The starting design is a 126-residue nanobody (VHH) modelled against a DUF861 domain-containing protein from Actinomycetes.

Target: MIELSVATEDLSLPEDYPLENVLYGTPAAKVQWLRTSTQGEGQLYVGVFTCEPCGVEDELLGDESVYMLEGRMTVEVIGGESVSLGAGDMASFPKGTKTVVHVHEPIKKFFVISG

Starting nanobody: QVQLVESGGGLVQAGGSLRLSCAVSGRTSPIAVFGWFRQAPGKEREFVAGIKVDDDSTYVADSAKGRFTISRDNAKNSVYLQMDSLKPEDTALYYCAARPPFRSRNVDNAKVYVYWGQGTQVTVSS

A model of the two together, with the target as the first chain:
Amino acid sequence: MIELSVATEDLSLPEDYPLENVLYGTPAAKVQWLRTSTQGEGQLYVGVFTCEPCGVEDELLGDESVYMLEGRMTVEVIGGESVSLGAGDMASFPKGTKTVVHVHEPIKKFFVISG
Amino acid sequence: QVQLVESGGGLVQAGGSLRLSCAVSGRTSPIAVFGWFRQAPGKEREFVAGIKVDDDSTYVADSAKGRFTISRDNAKNSVYLQMDSLKPEDTALYYCAARPPFRSRNVDNAKVYVYWGQGTQVTVSS
Repeated sequence: MIELSVATEDLSLPEDYPLENVLYGTPAAKVQWLRTSTQGEGQLYVGVFTCEPCGVEDELLGDESVYMLEGRMTVEVIGGESVSLGAGDMASFPKGTKTVVHVHEPIKKFFVISG
Repeated sequence: QVQLVESGGGLVQAGGSLRLSCAVSGRTSPIAVFGWFRQAPGKEREFVAGIKVDDDSTYVADSAKGRFTISRDNAKNSVYLQMDSLKPEDTALYYCAARPPFRSRNVDNAKVYVYWGQGTQVTVSS
């Protein structure tokens, strides 16, 4: 069954998204929220994320799926493989994945975080 | 944009109680955690208490554990800090703060809070 969700009428203004555990570079990330939900037993966050070149260590707090609109980054899975993403590429990572994200060129990505 | 306005500060004798309120308005962005921080003269800003929006679980700094309680009333768009058994060392400027969903699990790291109030002064006399 396919459920069609209606996006919020207004996309939020870009807001600072402070990055924790920055390994290198100047953290300059922003987010525009499209849809958020915290009702029920799960969470859902949908939006557009931008980030200037940097390296960031992170652990995913939800399942995260991304579509790259601009730029280039490499997601290094700690203890696993790396994936490089450029414009037009997509990836999905399960909750709890521990990563180092290397932003090589300023990125813009559409994301969905659930779980 | 999210706006946070604190109230309820003042002068109180040691052993007394105060309740701080934080009025939340302009919410067009998601908030995952509300927190209270404080800063005494000559000291760094420190975490006091936090509350997660999704399940209302709370976190209280060791210095305030057993004495301070954070709560929220979503219908009134307000966050509260009940402070009991106040000590002179609790004297500080108290800030309400909020952060959006992040990948960090740390509720006590001031760096990840995006929205901040102007602060309300609490002075505890002996």

Numbering runs sequentially along each chain, with no antibody scheme. The nanobody sits mainly on its CDR3. Its Pro101, along with Pro30 from CDR1, rests against target Trp33 and Tyr45, while its Ser104, Asn106 and Asn109 hydrogen-bond to target Glu20. Binder Ser29 and Tyr115 hydrogen-bond to target Glu15, and binder Arg105 forms a salt bridge with target Glu59. All structures and binding effects here come from computation rather than experiment.

## Variant 1: Arg103Ser/Val114Ala

With Arg103Ser/Val114Ala in CDR3, the binder's predicted hold on the target tightens. Arg103 forms salt bridges with target Asp58 and Glu64, but also lies near the target's positive Lys109. Ser103 gives all this up and rests against target Tyr17, while Ala114 keeps valine's contact with target Pro18.

Binder Phe102 also shifts from target Tyr17 and Pro18 to Tyr45, Leu61 and Ile113. That hydrophobic seat may outweigh the lost salt bridges, though neither substitution can be credited alone. Both are carried forward.

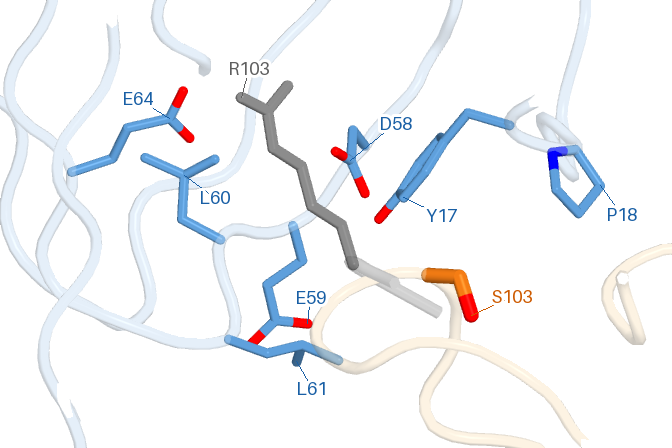
Arg103Ser, with the old side chain in gray, the new one in orange, and target residues including Tyr17, Asp58 and Glu64 in blue. Here and below, any dashes link polar atoms that lie close in one sampled model; the text goes by what most predictions agree on, which may be fewer bonds.

## Variant 2: Pro30Phe/Val112Arg

With Pro30Phe/Val112Arg installed, the nanobody is predicted to be a far inferior binder. Pro30 had nestled against target Trp33, Thr36 and Tyr45, and CDR3's Val112 against target Glu20. The variant cannot be placed reliably, so its contacts are unknown. Phenylalanine may be too bulky for proline's spot, but the arginine could equally be responsible. Neither is kept.

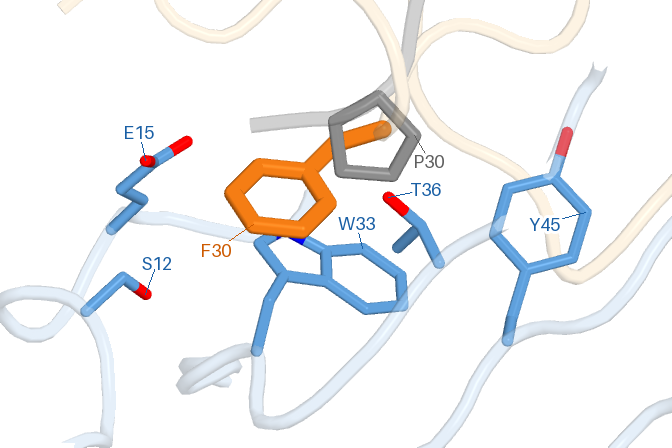
Pro30Phe, shown with target Trp33, Thr36 and Tyr45.

## Variant 3: Asn109Ser/Tyr113Trp

For Asn109Ser/Tyr113Trp in CDR3, we'd expect much weaker binding than for the best design so far. Asn109 had hydrogen-bonded to target Glu20, while Tyr113 only grazed target Pro18. No dependable complex emerges. Serine may fall short of the carboxylate, or tryptophan may disturb the loop, and the pair is dropped.

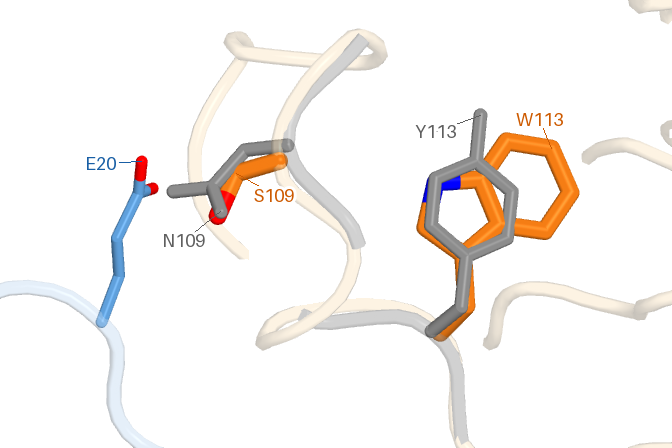
Asn109Ser/Tyr113Trp, shown with target Glu20.

## Variant 4: Thr28Ile/Pro101Leu

Next to the best design so far, Thr28Ile/Pro101Leu is predicted to bind far worse. Thr28 in CDR1 had no lasting contact, whereas Pro101 lay against target Trp33 and Tyr45 and hydrogen-bonded through its backbone to target Tyr17. Losing that rigid ring is the likelier cause, although the variant's placement is too uncertain to tell. Both are discarded.

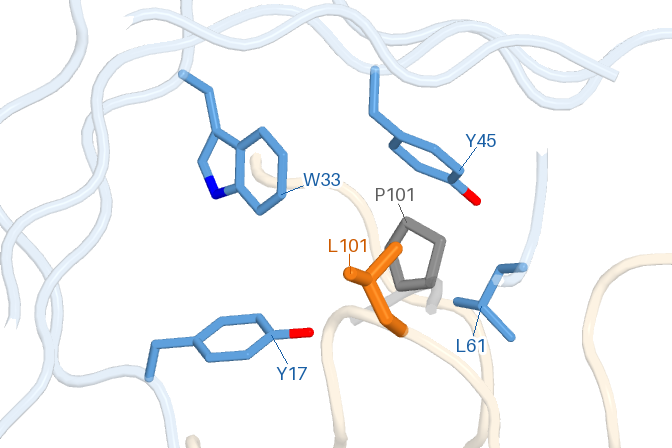
Pro101Leu, shown with target Tyr17, Trp33, Tyr45 and Leu61.

## Variant 5: Pro100Gln

With Pro100Gln in CDR3, the modelled grip on the target tightens. Proline simply leaned on target Tyr17. Glutamine preserves that contact and adds a hydrogen bond to the backbone of target Asp16. Its amide offers polar chemistry that proline's ring lacks, which plausibly explains the gain. Gln100 is carried forward.

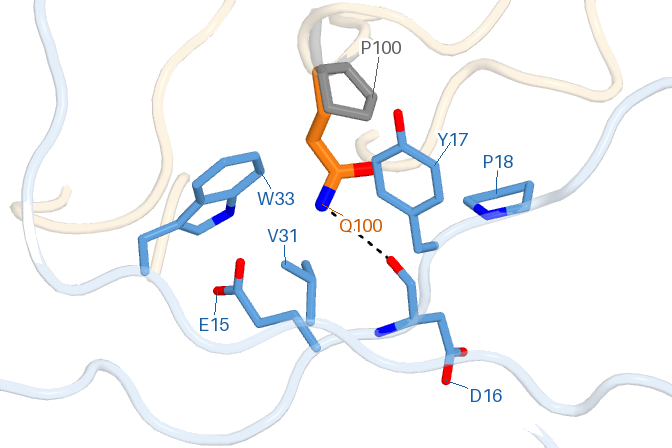
Pro100Gln, shown with target Glu15, Asp16, Tyr17 and Trp33.

## Variant 6: Ser104Asn

With Ser104Asn installed in CDR3, we'd expect an inferior binder. Serine's hydrogen bond to target Glu20 disappears, and asparagine finds no steady partner. Binder Lys111 also loses its contacts with Glu20, although binder Gln100 gains some with target Glu15 and Trp33. The small hydroxyl seems to suit Glu20 better than the longer amide, and Ser104 stays.

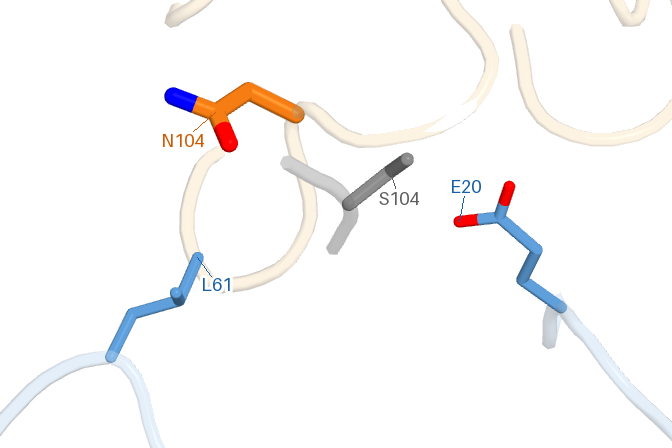
Ser104Asn, shown with target Glu20 and Leu61.

## Variant 7: Phe102Leu/Ser103Asp

For Phe102Leu/Ser103Asp, predicted binding is much weaker than for the best design so far. Leu102 still touches target Ile113, but trades target Tyr45 and Leu61 for Tyr17, Trp33 and Phe111. Asp103 loses serine's packing and backbone hydrogen bond with target Tyr17 and sits beside target Asp58. Repulsion between the carboxylates and loss of the aromatic ring could both contribute, and neither change is kept.

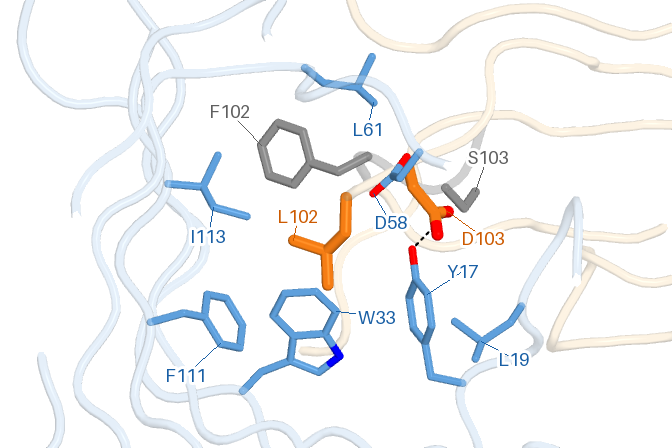
Phe102Leu/Ser103Asp, shown with target Tyr17, Trp33, Asp58, Leu61 and Ile113.

## Variant 8: Pro30Arg/Gln100Asn

Compared with the best design so far, Pro30Arg/Gln100Asn is computed to bind far worse, with no trustworthy binding geometry. Arginine puts a long, charged chain where proline met target Trp33 and Tyr45. Asparagine, a methylene shorter than glutamine, may not reach the backbone of target Asp16. These effects cannot be separated, and the pair is dropped.

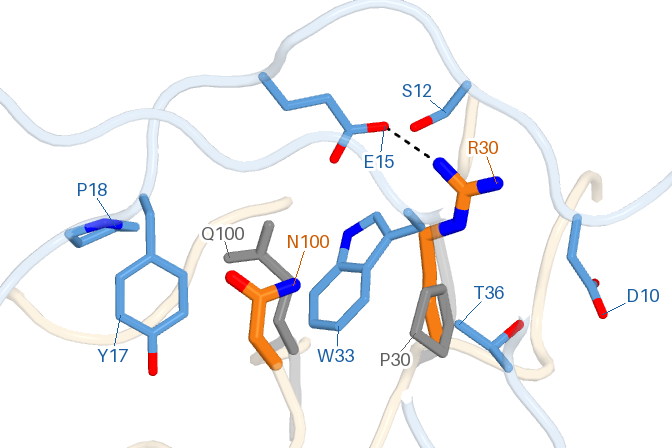
Pro30Arg/Gln100Asn, shown with target Glu15, Tyr17, Trp33 and Thr36.

## Variant 9: Thr28Asp

With Thr28Asp, the binder's predicted hold is essentially unchanged. Threonine only brushes target Glu15, and aspartate makes no persistent contact. This CDR1 position appears peripheral enough to tolerate a negative charge. Thr28 is retained.

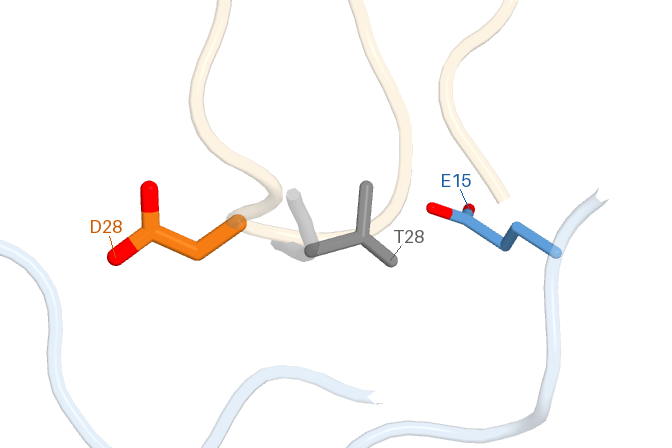
Thr28Asp, shown with target Glu15.

## Variant 10: Ser29Thr/Pro30Thr

With Ser29Thr/Pro30Thr installed in CDR1, the nanobody is predicted to be a superior binder. Ser29 had hydrogen-bonded to target Glu15, whereas Thr29 bonds to and packs against target Thr36. Thr30 keeps only target Trp33 among proline's partners.

In CDR3, Gln100 gains a hydrogen bond to target Glu15 and Phe102 reaches target Gly62, while Ser103 loses its backbone bond to target Tyr17. The benefit may come from both loops settling differently, and it cannot be assigned to either threonine. Both are carried forward.

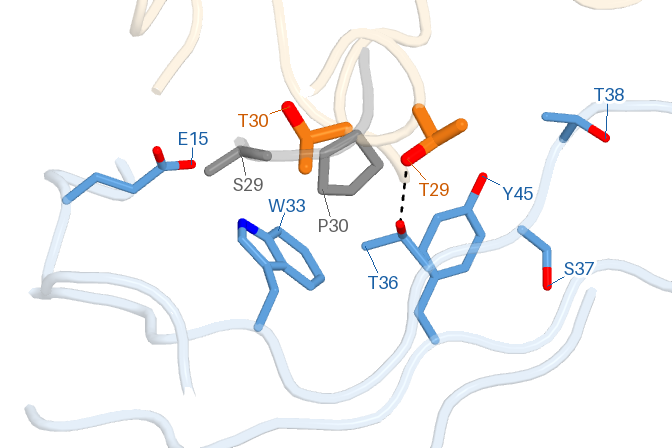
Ser29Thr/Pro30Thr, shown with target Glu15, Trp33, Thr36 and Tyr45.

## Variant 11: Val53Trp

For Val53Trp in CDR2, we'd expect weaker binding than for the best design so far. Neither side chain touches the target consistently, and binder Thr29 actually gains a backbone hydrogen bond to target Tyr45. The contacts don't explain this loss. Val53 stays.

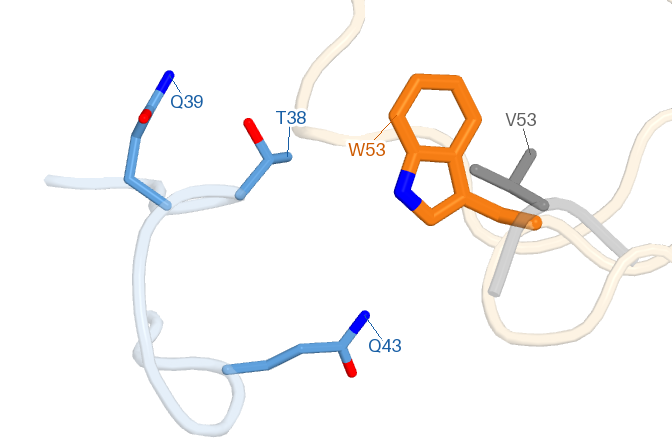
Val53Trp, shown with target Thr38, Gln39 and Gln43.

## Variant 12: Asp54Glu

Next to the best design so far, Asp54Glu is predicted to bind about equally well. This CDR2 aspartate just skims target Gln43, and glutamate carries the same charge without finding a steady partner. Little seems to be at stake here, and Asp54 is retained.

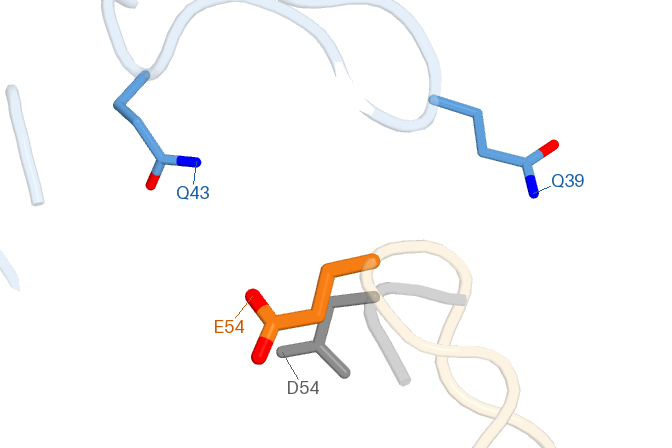
Asp54Glu, shown with target Gln39 and Gln43.

## Variant 13: Gln100Arg

With Gln100Arg, the computed hold loosens drastically. Glutamine had hydrogen-bonded to target Glu15 and the Asp16 backbone while lying against target Tyr17 and Trp33. Arginine might look attractive near those acidic residues, yet the variant has no convincing bound arrangement. Size and hydrogen-bond geometry probably matter more here than complementary charge. Gln100 stays.

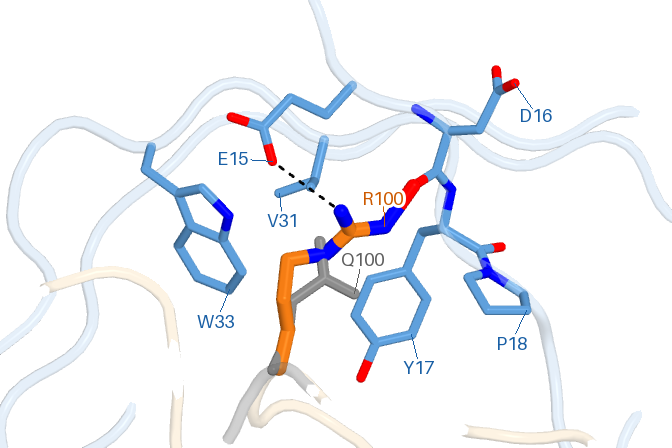
Gln100Arg, shown with target Glu15, Asp16, Tyr17 and Trp33.

## Variant 14: Asp54Glu/Ser103Tyr

With Asp54Glu/Ser103Tyr installed, we'd expect an inferior binder. Glu54 again has no steady contact and was roughly neutral alone, which points to the tyrosine. Where serine touched only target Tyr17, Tyr103 also reaches target Pro18 and Glu20 and hydrogen-bonds to the Pro18 backbone. Binder Ser104 gains a backbone bond to Glu20 as well.

However, binder Arg105 loses its salt bridge to target Glu59 and its contact with Leu61, and binder Phe102 leaves target Gly62. The large ring seems to win its contacts at its neighbours' expense. Neither substitution is kept.

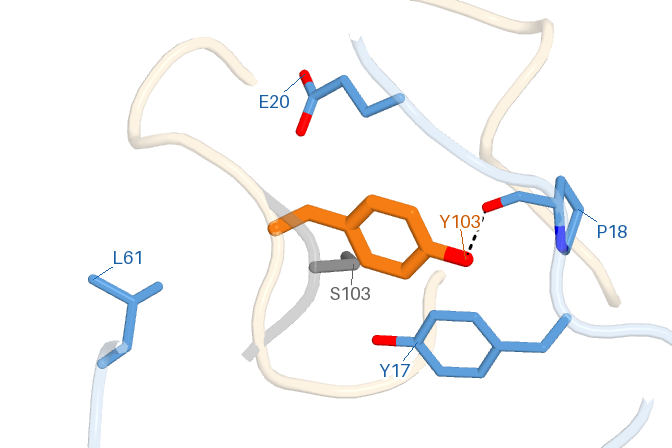
Ser103Tyr, shown with target Tyr17, Pro18, Glu20 and Leu61.

## Variant 15: Ser104Tyr/Tyr115Val

For Ser104Tyr/Tyr115Val in CDR3, predicted binding is far weaker than for the best design so far. A bulky ring replaces the serine that bonded to target Glu20, and valine's side chain cannot reproduce Tyr115's hydrogen bond to target Glu15. Either could be costly, but there is no reliable complex to inspect. Both are discarded.

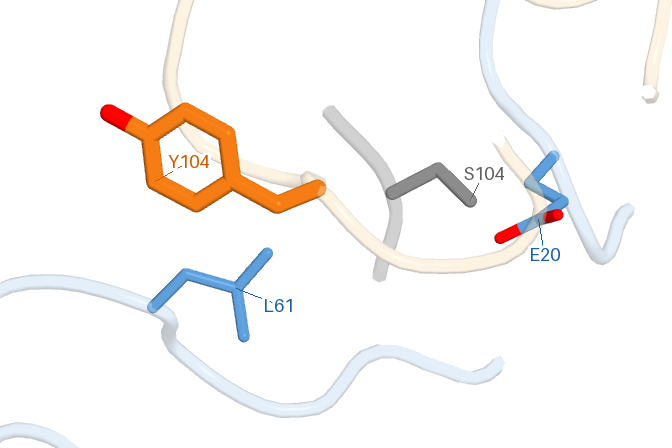
Ser104Tyr, with the variant laid onto the earlier design's pose, shown with target Glu20 and Leu61.

## The resulting design and what the target wants

The best design overall is variant 10, which carries Ser29Thr/Pro30Thr/Pro100Gln/Arg103Ser/Val114Ala. It is predicted to bind far better than the start, with a confidently modelled interface.

Final nanobody: QVQLVESGGGLVQAGGSLRLSCAVSGRTTTIAVFGWFRQAPGKEREFVAGIKVDDDSTYVADSAKGRFTISRDNAKNSVYLQMDSLKPEDTALYYCAARQPFSSRNVDNAKVYAYWGQGTQVTVSS

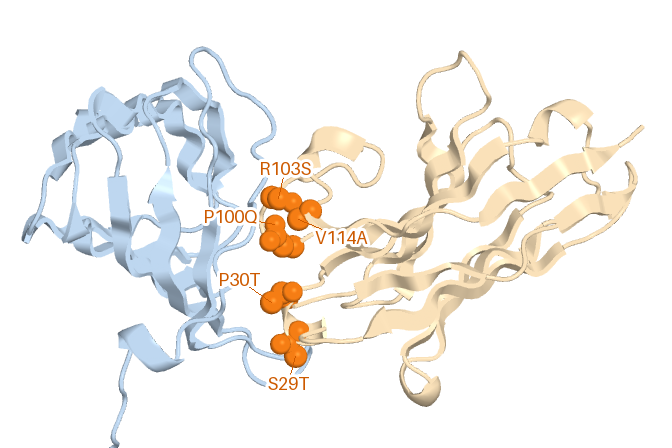
The whole final complex, with the target in pale blue, the binder in pale orange and the side chains that differ from the start as orange spheres.

The predictions favor an interface built around binder positions 100 to 102. Glutamine at 100, the only improvement isolated as a single substitution, bonds to target Glu15 and the Asp16 backbone. Proline at 101 lies against target Trp33 and Tyr45, and phenylalanine at 102 covers target Tyr45, Leu61 and Ile113.

Around that core, they favor compact side chains: serine at 103 against target Tyr17, serine at 104 bonding to target Glu20, and threonines at 29 and 30 meeting target Thr36 and Trp33. The favored design also preserves the polar links from binder Arg105, Asn109 and Tyr115 to target Glu59, Glu20 and Glu15, respectively.

The clearest things to avoid are arginine at 100, asparagine at 104, tryptophan at 53 and probably tyrosine at 103. Large residues at 30, leucine at 101 or 102, and aspartate at 103 are also suspect, though each appears only alongside another change. Despite the many acidic residues at this site, the predictions favor close fit and well-placed hydrogen bonds over added positive charge or bulk.